Substitutions in a nanobody designed against a rubrerythrin-domain protein

The target is a rubrerythrin diiron-binding domain-containing protein from a candidate division WOR-3 bacterium, possibly just one domain of it.

Target sequence: MFTQSEIINIAVAVEESGFEFYKEAEKIAPKELKEVFEFLAKEEIKHKELFEEILRGLKGQEERRINDEDYEQYVKAIGHLAVFKKNELKEKIASLNTPEKIISFAIEMEITSINYYTFLLEVEPEKNRPLLNQIIAEERKHLKTLTGILEKLQK

Starting nanobody (VHH): QVQLQESGGGLVQTGGSLRLSCKASGRSRFIRLVAWSRQAPGKQREFVASIDTSDDTTYYSGSVKGRFTVSRDNAKETVYLQMNDLKPEDSAVYYCAATLAYVDPYDLEEYTYWGRGTQVTVSS

Here is the predicted structure of the unmutated complex.
Amino acid sequence: MFTQSEIINIAVAVEESGFEFYKEAEKIAPKELKEVFEFLAKEEIKHKELFEEILRGLKGQEERRINDEDYEQYVKAIGHLAVFKKNELKEKIASLNTPEKIISFAIEMEITSINYYTFLLEVEPEKNRPLLNQIIAEERKHLKTLTGILEKLQK
Amino acid sequence: QVQLQESGGGLVQTGGSLRLSCKASGRSRFIRLVAWSRQAPGKQREFVASIDTSDDTTYYSGSVKGRFTVSRDNAKETVYLQMNDLKPEDSAVYYCAATLAYVDPYDLEEYTYWGRGTQVTVSS
Repeated sequence: MFTQSEIINIAVAVEESGFEFYKEAEKIAPKELKEVFEFLAKEEIKHKELFEEILRGLKGQEERRINDEDYEQYVKAIGHLAVFKKNELKEKIASLNTPEKIISFAIEMEITSINYYTFLLEVEPEKNRPLLNQIIAEERKHLKTLTGILEKLQK
Repeated sequence: QVQLQESGGGLVQTGGSLRLSCKASGRSRFIRLVAWSRQAPGKQREFVASIDTSDDTTYYSGSVKGRFTVSRDNAKETVYLQMNDLKPEDSAVYYCAATLAYVDPYDLEEYTYWGRGTQVTVSS
């Protein structure tokens, strides 16, 4: 059973993992892709700060609980798939030994974020929906950027 | 380290035409969007036109739609702005801008690479 604070903290962790991934990818990327990864890293920090703002709005308030077993299993799966410790992330990136593999993994991360934030639309108060829709739209632009790059790398 | 260089500006009479070129060099194969902007003395920089290099979709400000055409020669990595039926109001320094990320094609603040500009002067 998860509180609202717990499900938003997972979103913060997802964005932090995305930021750390793009920072590490930038270090090993071909020069032509470094600025893209720098841009995407900045976008992840922006989204992290927006989720942290939601958390600050919950302080000192009674938190409702998500009492649905399927949602509990889903949230646990997202935490497992999309949240990385720093050392795990460095090892993961080292195993992605081509630009195509790095971009493909980035695409998977963006899809996972969109999936989780779409779930948040179902469980968050109506007042948070405009912000969530903005974040989802921005993640979709990131996906367009990454898929365009992957297509050019595969030519 | 994408570098942009505009050319083709000059003096032209009202009703005339000019073709501007924006040549990209460096790591230009990943450029996603290219935009043209302009700035007249004492005015804010404004969006003119842009092109998405993935599918050649084009975007125009209302003030130039129907008169200006943006196009691309992807073999040379050059973007053109064909300006027809020019008016004195079109007089400005024209700038080419580019970004590697997919962003709002109309939002100049999201473009990261900028050229030095080329002057267009439309005489009465």

Every structure and change in binding described here is a computational prediction, not an experimental observation. Residues are numbered sequentially along each chain, without an antibody numbering scheme.

The starting design sits across two helical stretches of the target, K31 to E43 and K141 to L153. In the binder's CDR1, F30 bridges them, nestling among target E32, L33, I149, K152 and L153. Binder R27 lies against target K31 and E32, R29 forms a salt bridge with E32, and R32 hydrogen-bonds to the backbone of K144. In CDR3, L100 rests on target V36 and A101 on F39. Binder Y102 lies along target K141 and K144 while its backbone bonds to T145, and Y113 hydrogen-bonds to target E35.

1. R32→Q, in CDR1, makes the nanobody more likely to bind, by the model. The shorter, neutral glutamine bonds to the backbone of target T145 instead of K144. Elsewhere, binder D52 gains a salt bridge with target K144, and binder T53 a hydrogen bond to K152. Removing a positive charge beside this lysine-rich helix plausibly helps. The mutant becomes the working design, against which substitutions are made and judged.

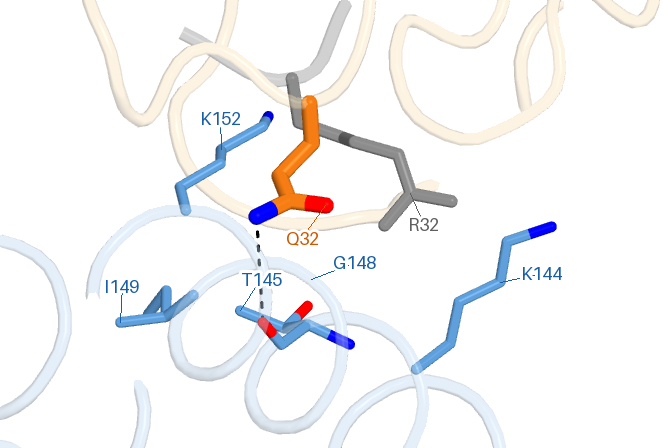
R32→Q near target K144, T145 and K152, with the old side chain gray, the new one orange and target residues blue. Throughout, dashed lines are the polar contacts of just the one model drawn; some don't hold up in repeat predictions, and the text doesn't count them.

2. A101→L and T112→Q, both in CDR3, together rank higher. Alanine met only target F39, whereas leucine also reaches L40. Threonine just grazed target E35, whereas glutamine settles against F39. Fuller coverage of this hydrophobic patch is a likely reason, though neither substitution can be credited alone. Both are carried forward.

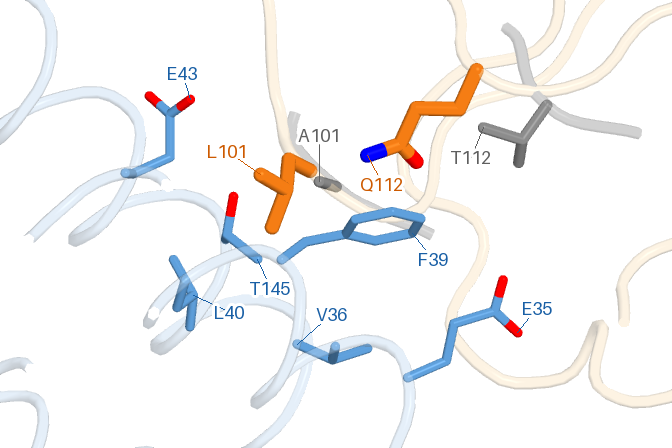
A101→L and T112→Q beside target E35, F39 and L40.

3. Y113→T gives a poorer predicted binder. The CDR3 tyrosine hydrogen-bonds to target E35, but threonine finds no lasting contact. It also has a hydroxyl, yet its side chain is probably too short to deliver it to the glutamate. The working design keeps Y113.

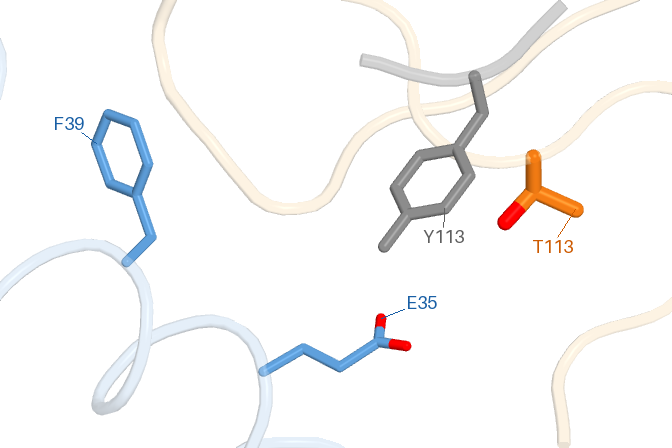
Y113→T with target E35 and F39.

4. With L101→H and Q112→V, the mutant ranks lower. Histidine keeps target F39 and touches T145 but gives up L40, while valine leaves F39 and only brushes E35. Binder L100 also comes away from target V36. The pair seems to loosen the hold of CDR3 on the hydrophobic patch, and neither is kept.

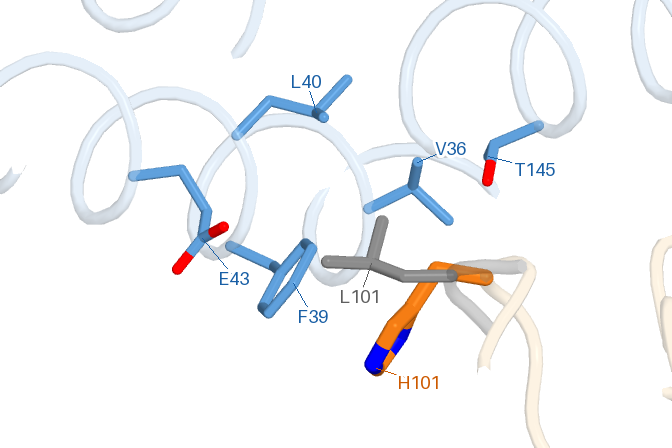
L101→H among target V36, F39, L40 and T145.

5. V103→E combined with Q112→L is far less likely to bind, by the model. In the working design, V103 hardly reaches target K141 and Q112 leans on F39. A glutamate near a lysine and a leucine near a phenylalanine both sound reasonable, but the mutant cannot be placed reliably on the target, so no contacts explain the drop. Both are discarded.

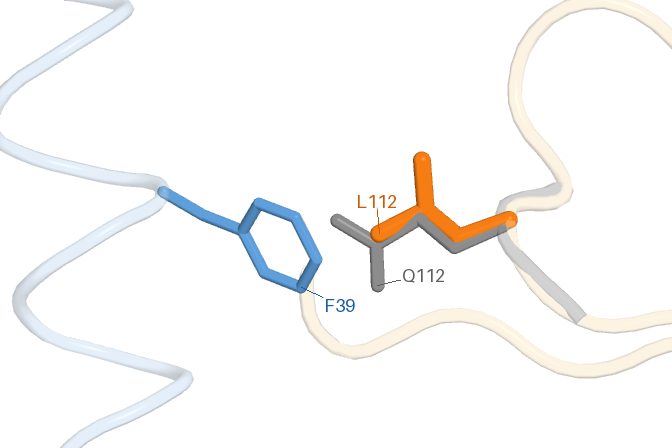
Q112→L beside target F39, with the mutant laid onto the earlier design's pose.

6. Y113→V ranks below the working design. Like threonine, valine loses the hydrogen bond to target E35 and makes no stable contact of its own. Its binder neighbour Q112 also slips off target F39. A polar and a nonpolar short side chain both fall behind, which suggests that the reach of tyrosine matters here. Y113 stays.

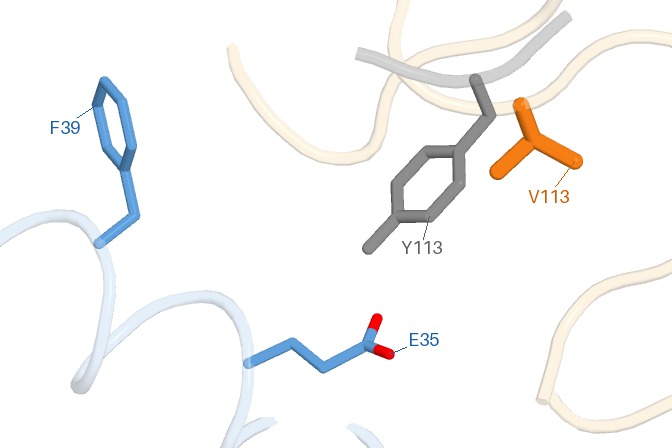
Y113→V with target E35 and F39.

7. F30→L, in CDR1, produces a much poorer predicted binder. Leucine still touches target E32, L33, K152 and L153 but no longer I149, and binder R27 and R29 lose their packing against target K31 and E32, respectively. The larger, flat ring apparently fills the space between the helices in a way leucine cannot, although both are hydrophobic. F30 is retained.

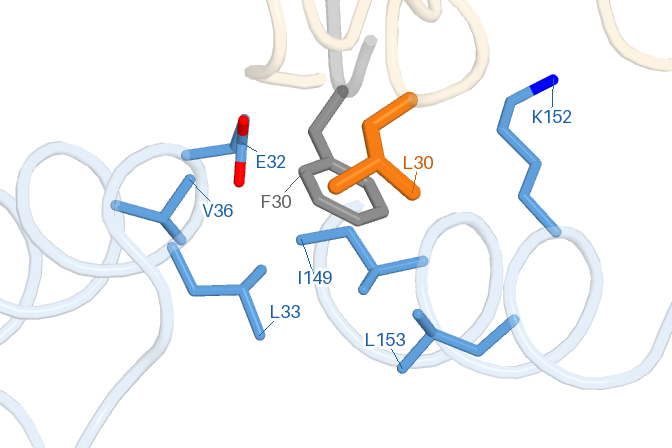
F30→L among target E32, L33, I149, K152 and L153.

8. Y102→T ranks far lower. The tyrosine in CDR3 lies along target K141 and K144, whose long hydrocarbon stems are good partners for an aromatic ring. The mutant has no dependable modelled position, so its contacts are unknown, but losing that broad surface is a reasonable explanation. The working design is unchanged.

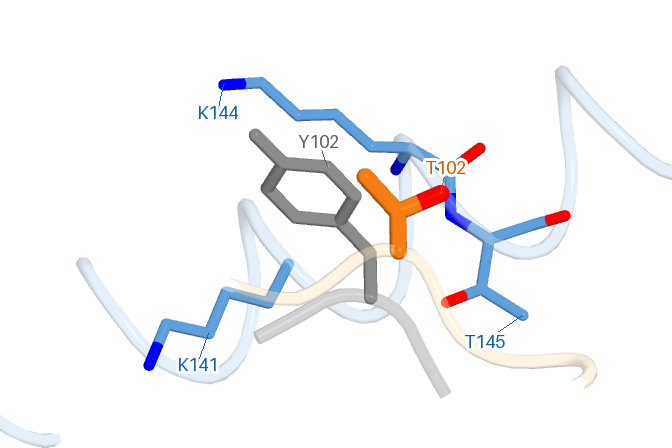
Y102→T with target K141, K144 and T145.

9. S28→T and L101→E leave the nanobody much less likely to bind, by the model. Binder position 28 makes no steady contact with either side chain. Glutamate at 101 keeps target F39 but loses L40, while binder L100 parts from target V36 and Q112 from F39. A charge on the hydrophobic patch is the likelier cause, though it is not tested alone. The pair is dropped.

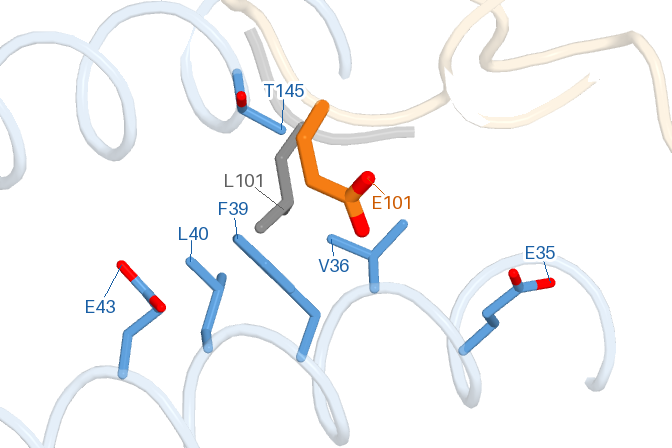
L101→E near target E35, F39, L40 and E43.

10. Pairing R29→S with Y102→H gives a far poorer predicted binder. Binder R29 lies against target E32 and bonds to the backbone of K152, while Y102 covers K141 and K144. Both replacements are smaller, and the model finds no convincing placement for the mutant. The result agrees with the sensitivity of position 102, but the share due to R29→S is unknown. Neither is adopted.

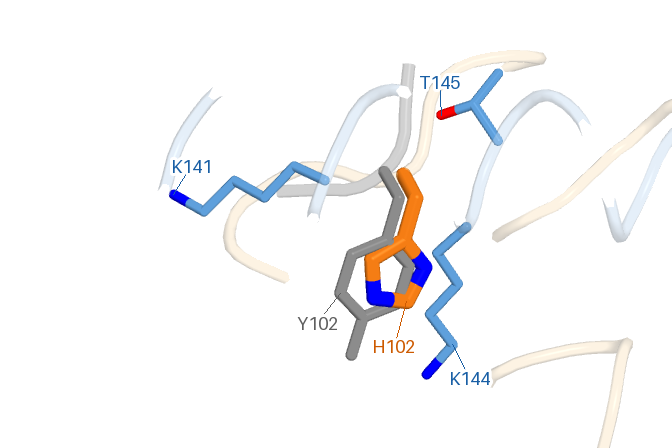
Y102→H with target K141, K144 and T145.

11. The mutant carrying R27→Y and Y113→N ranks much lower. Tyrosine at 27 removes a positive charge close to target K31 and rests on E32 instead. Asparagine at 113 only skims target E35, without the hydrogen bond, and binder R29 loses its packing on E32 and its bond to K152. Any relief of charge repulsion seems outweighed by these losses, and both substitutions are set aside.

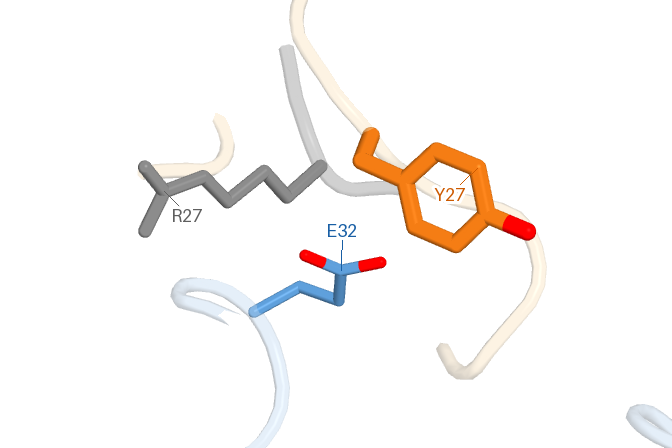
R27→Y beside target E32, with the old binder laid onto the new pose.

12. S54→F with L100→Y yields a better predicted binder. In CDR2, serine scarcely met target E151 and K152, whereas phenylalanine lies over G148, I149 and K152, where the glycine presumably leaves room for a ring. Tyrosine at 100 keeps leucine's target partners, E35, V36 and F39. Binder Q1 and R27 gain contacts with target E35, although D52 loses its salt bridge to K144. The added CDR2 surface is an appealing explanation, but the two effects are not separated. Both substitutions join the working design.

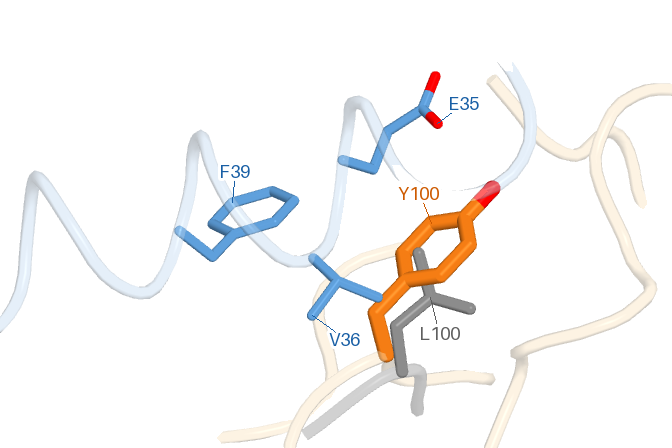
L100→Y against target E35, V36 and F39.

13. R27→K ranks lower than this updated working design. Lysine preserves the salt bridge with target E35 and the contact with K31 but misses E32, and binder Q1 lets go of E35. Charge alone therefore seems insufficient, and the broad guanidinium group of arginine may span this site better. R27 remains.

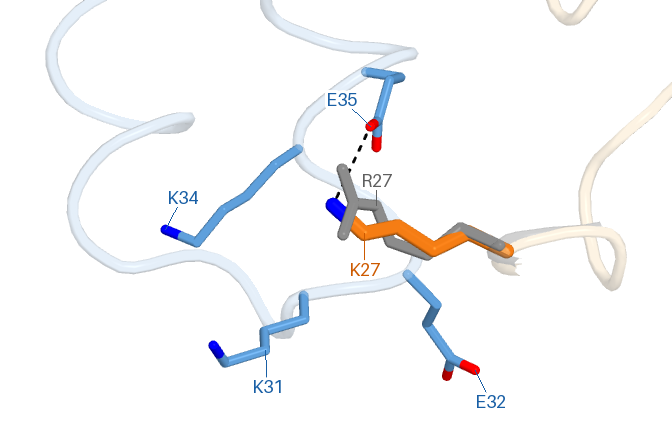
R27→K with target K31, E32 and E35.

14. D55→Y plus L101→T is less likely to bind, by the model. Aspartate had little contact with target K144, whereas tyrosine packs against it and bonds to the backbones of K144 and G148. Threonine at 101 touches target V36, F39 and T145 but not L40, and binder Y100, Q112 and Y113 all lose F39. The new CDR2 bonds apparently do not repay the lost hydrophobic packing, so neither substitution is carried forward.

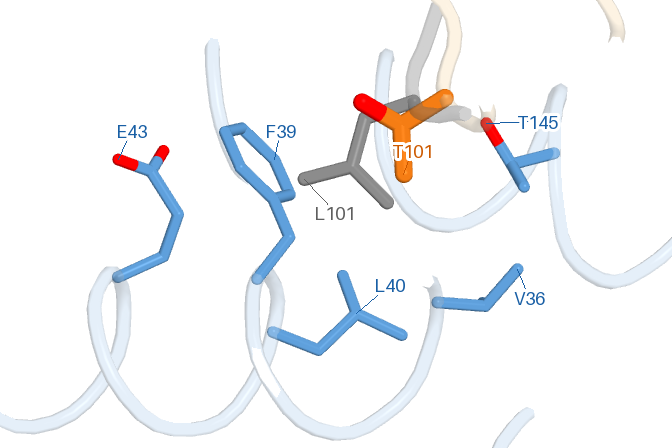
L101→T among target V36, F39, L40 and T145.

15. R29→Q and Y102→D together rank far lower. The first removes the charge behind a salt bridge with target E32, and the second removes the ring lying on K141 and K144. Aspartate might be expected to suit those lysines, but it does not rescue this pair. With no trustworthy pose, the loss cannot be traced to particular contacts. The working design stands.

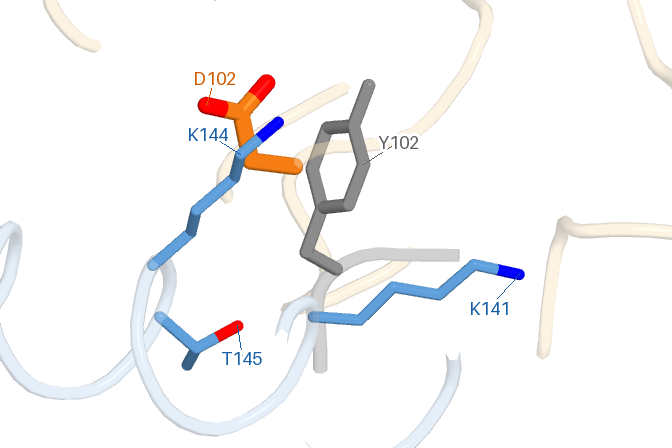
Y102→D with target K141, K144 and T145.

16. Q112→F is a much poorer predicted binder. Glutamine rests on target F39, and a second ring could in principle stack there, yet the model cannot settle the mutant on the target. Valine and leucine at this position also appeared in lower-ranked mutants, each with another substitution. The position may prefer a polar side chain, though the contacts do not show why. Q112 is kept.

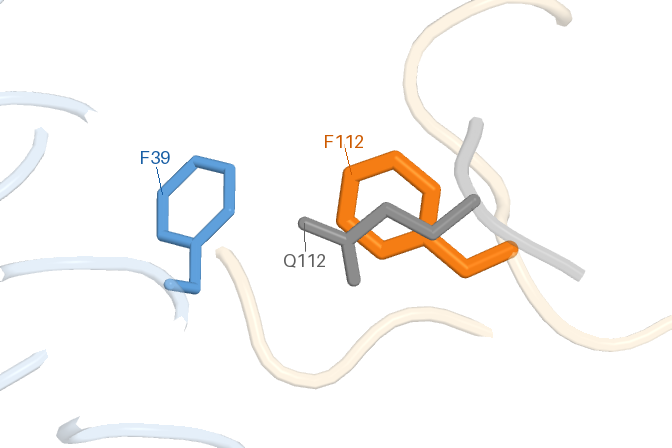
Q112→F beside target F39.

17. With Y100→F and Y102→T, binding is far less likely, by the model. Phenylalanine at 100 retains target E35, V36 and F39. Threonine at 102 keeps target K144 and the backbone hydrogen bond to T145 but loses K141. Binder F54 shifts off target G148 and I149, and a new salt bridge from binder E110 to K141 does not compensate. Since Y102→T alone also ranked far lower, it is the probable cause. Neither is retained.

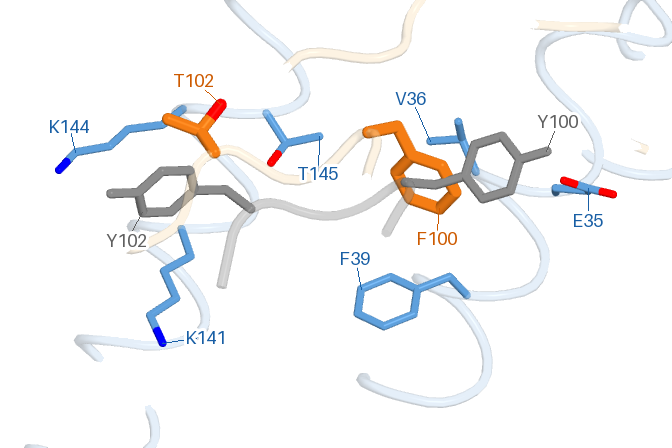
Y100→F and Y102→T with target E35, V36, F39, K141, K144 and T145.

18. D55→E ranks about the same as the working design. The longer side chain turns a glancing contact with target K144 into a salt bridge. Such surface pairs often gain little, because both charges are already well solvated by water, and that may be the case here. D55 stays.

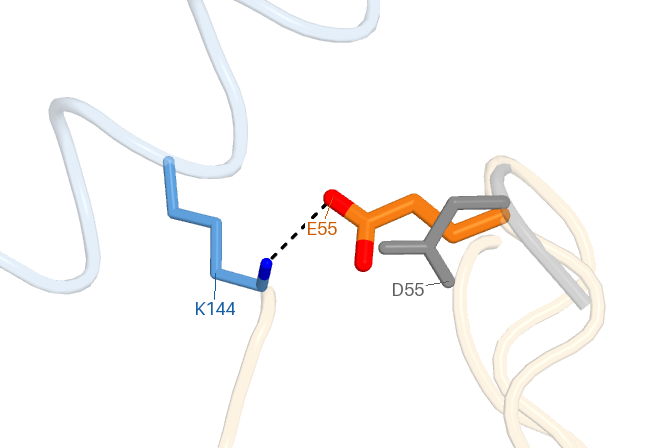
D55→E beside target K144.

The best design is mutant 12, which carries R32→Q, S54→F, L100→Y, A101→L and T112→Q. It is a far better predicted binder than the starting nanobody, and its interface is modelled with confidence.

Final sequence: QVQLQESGGGLVQTGGSLRLSCKASGRSRFIQLVAWSRQAPGKQREFVASIDTFDDTTYYSGSVKGRFTVSRDNAKETVYLQMNDLKPEDSAVYYCAATYLYVDPYDLEEYQYWGRGTQVTVSS

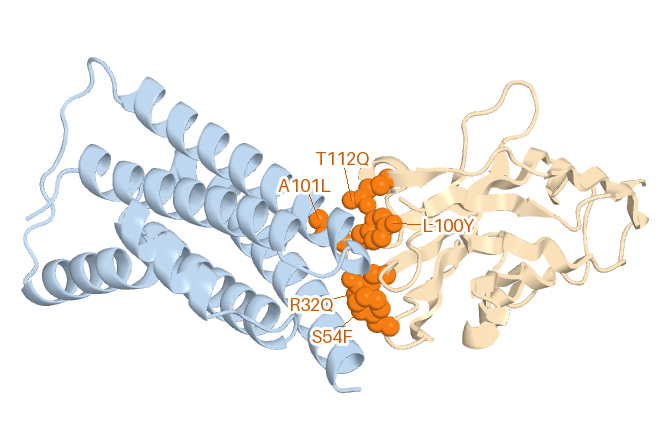
The whole final complex, with the target pale blue, the binder pale orange and the side chains that differ from the start as orange spheres.

Against this target, the predictions favor a binder that covers both helices with large, well-fitted side chains. The clearest cases are binder F30, set between target L33 and I149, and Y102, lying along target K141 and K144. Around the target's V36, F39 and L40 patch, the favored combination is Y100, L101 and Q112, and leucine is the only residue tried at 101 that reaches L40. Binder F54 adds a ring over target G148 and I149, though its benefit is seen only together with Y100. Position 113 also prefers tyrosine, which bonds to target E35 in earlier designs and rests on F39 in the final one.

Around this core, the predictions favor arginines at binder positions 27 and 29, facing target E35 and E32, and a neutral glutamine at 32, beside the lysine-rich helix. They argue against shrinking the rings at 30, 102 or 113 and against phenylalanine at 112. Paired substitutions also caution against polar or charged residues at 101 and aliphatic ones at 112. An extra hydrogen bond or salt bridge does not by itself ensure a better predicted binder, especially when hydrophobic packing is lost elsewhere.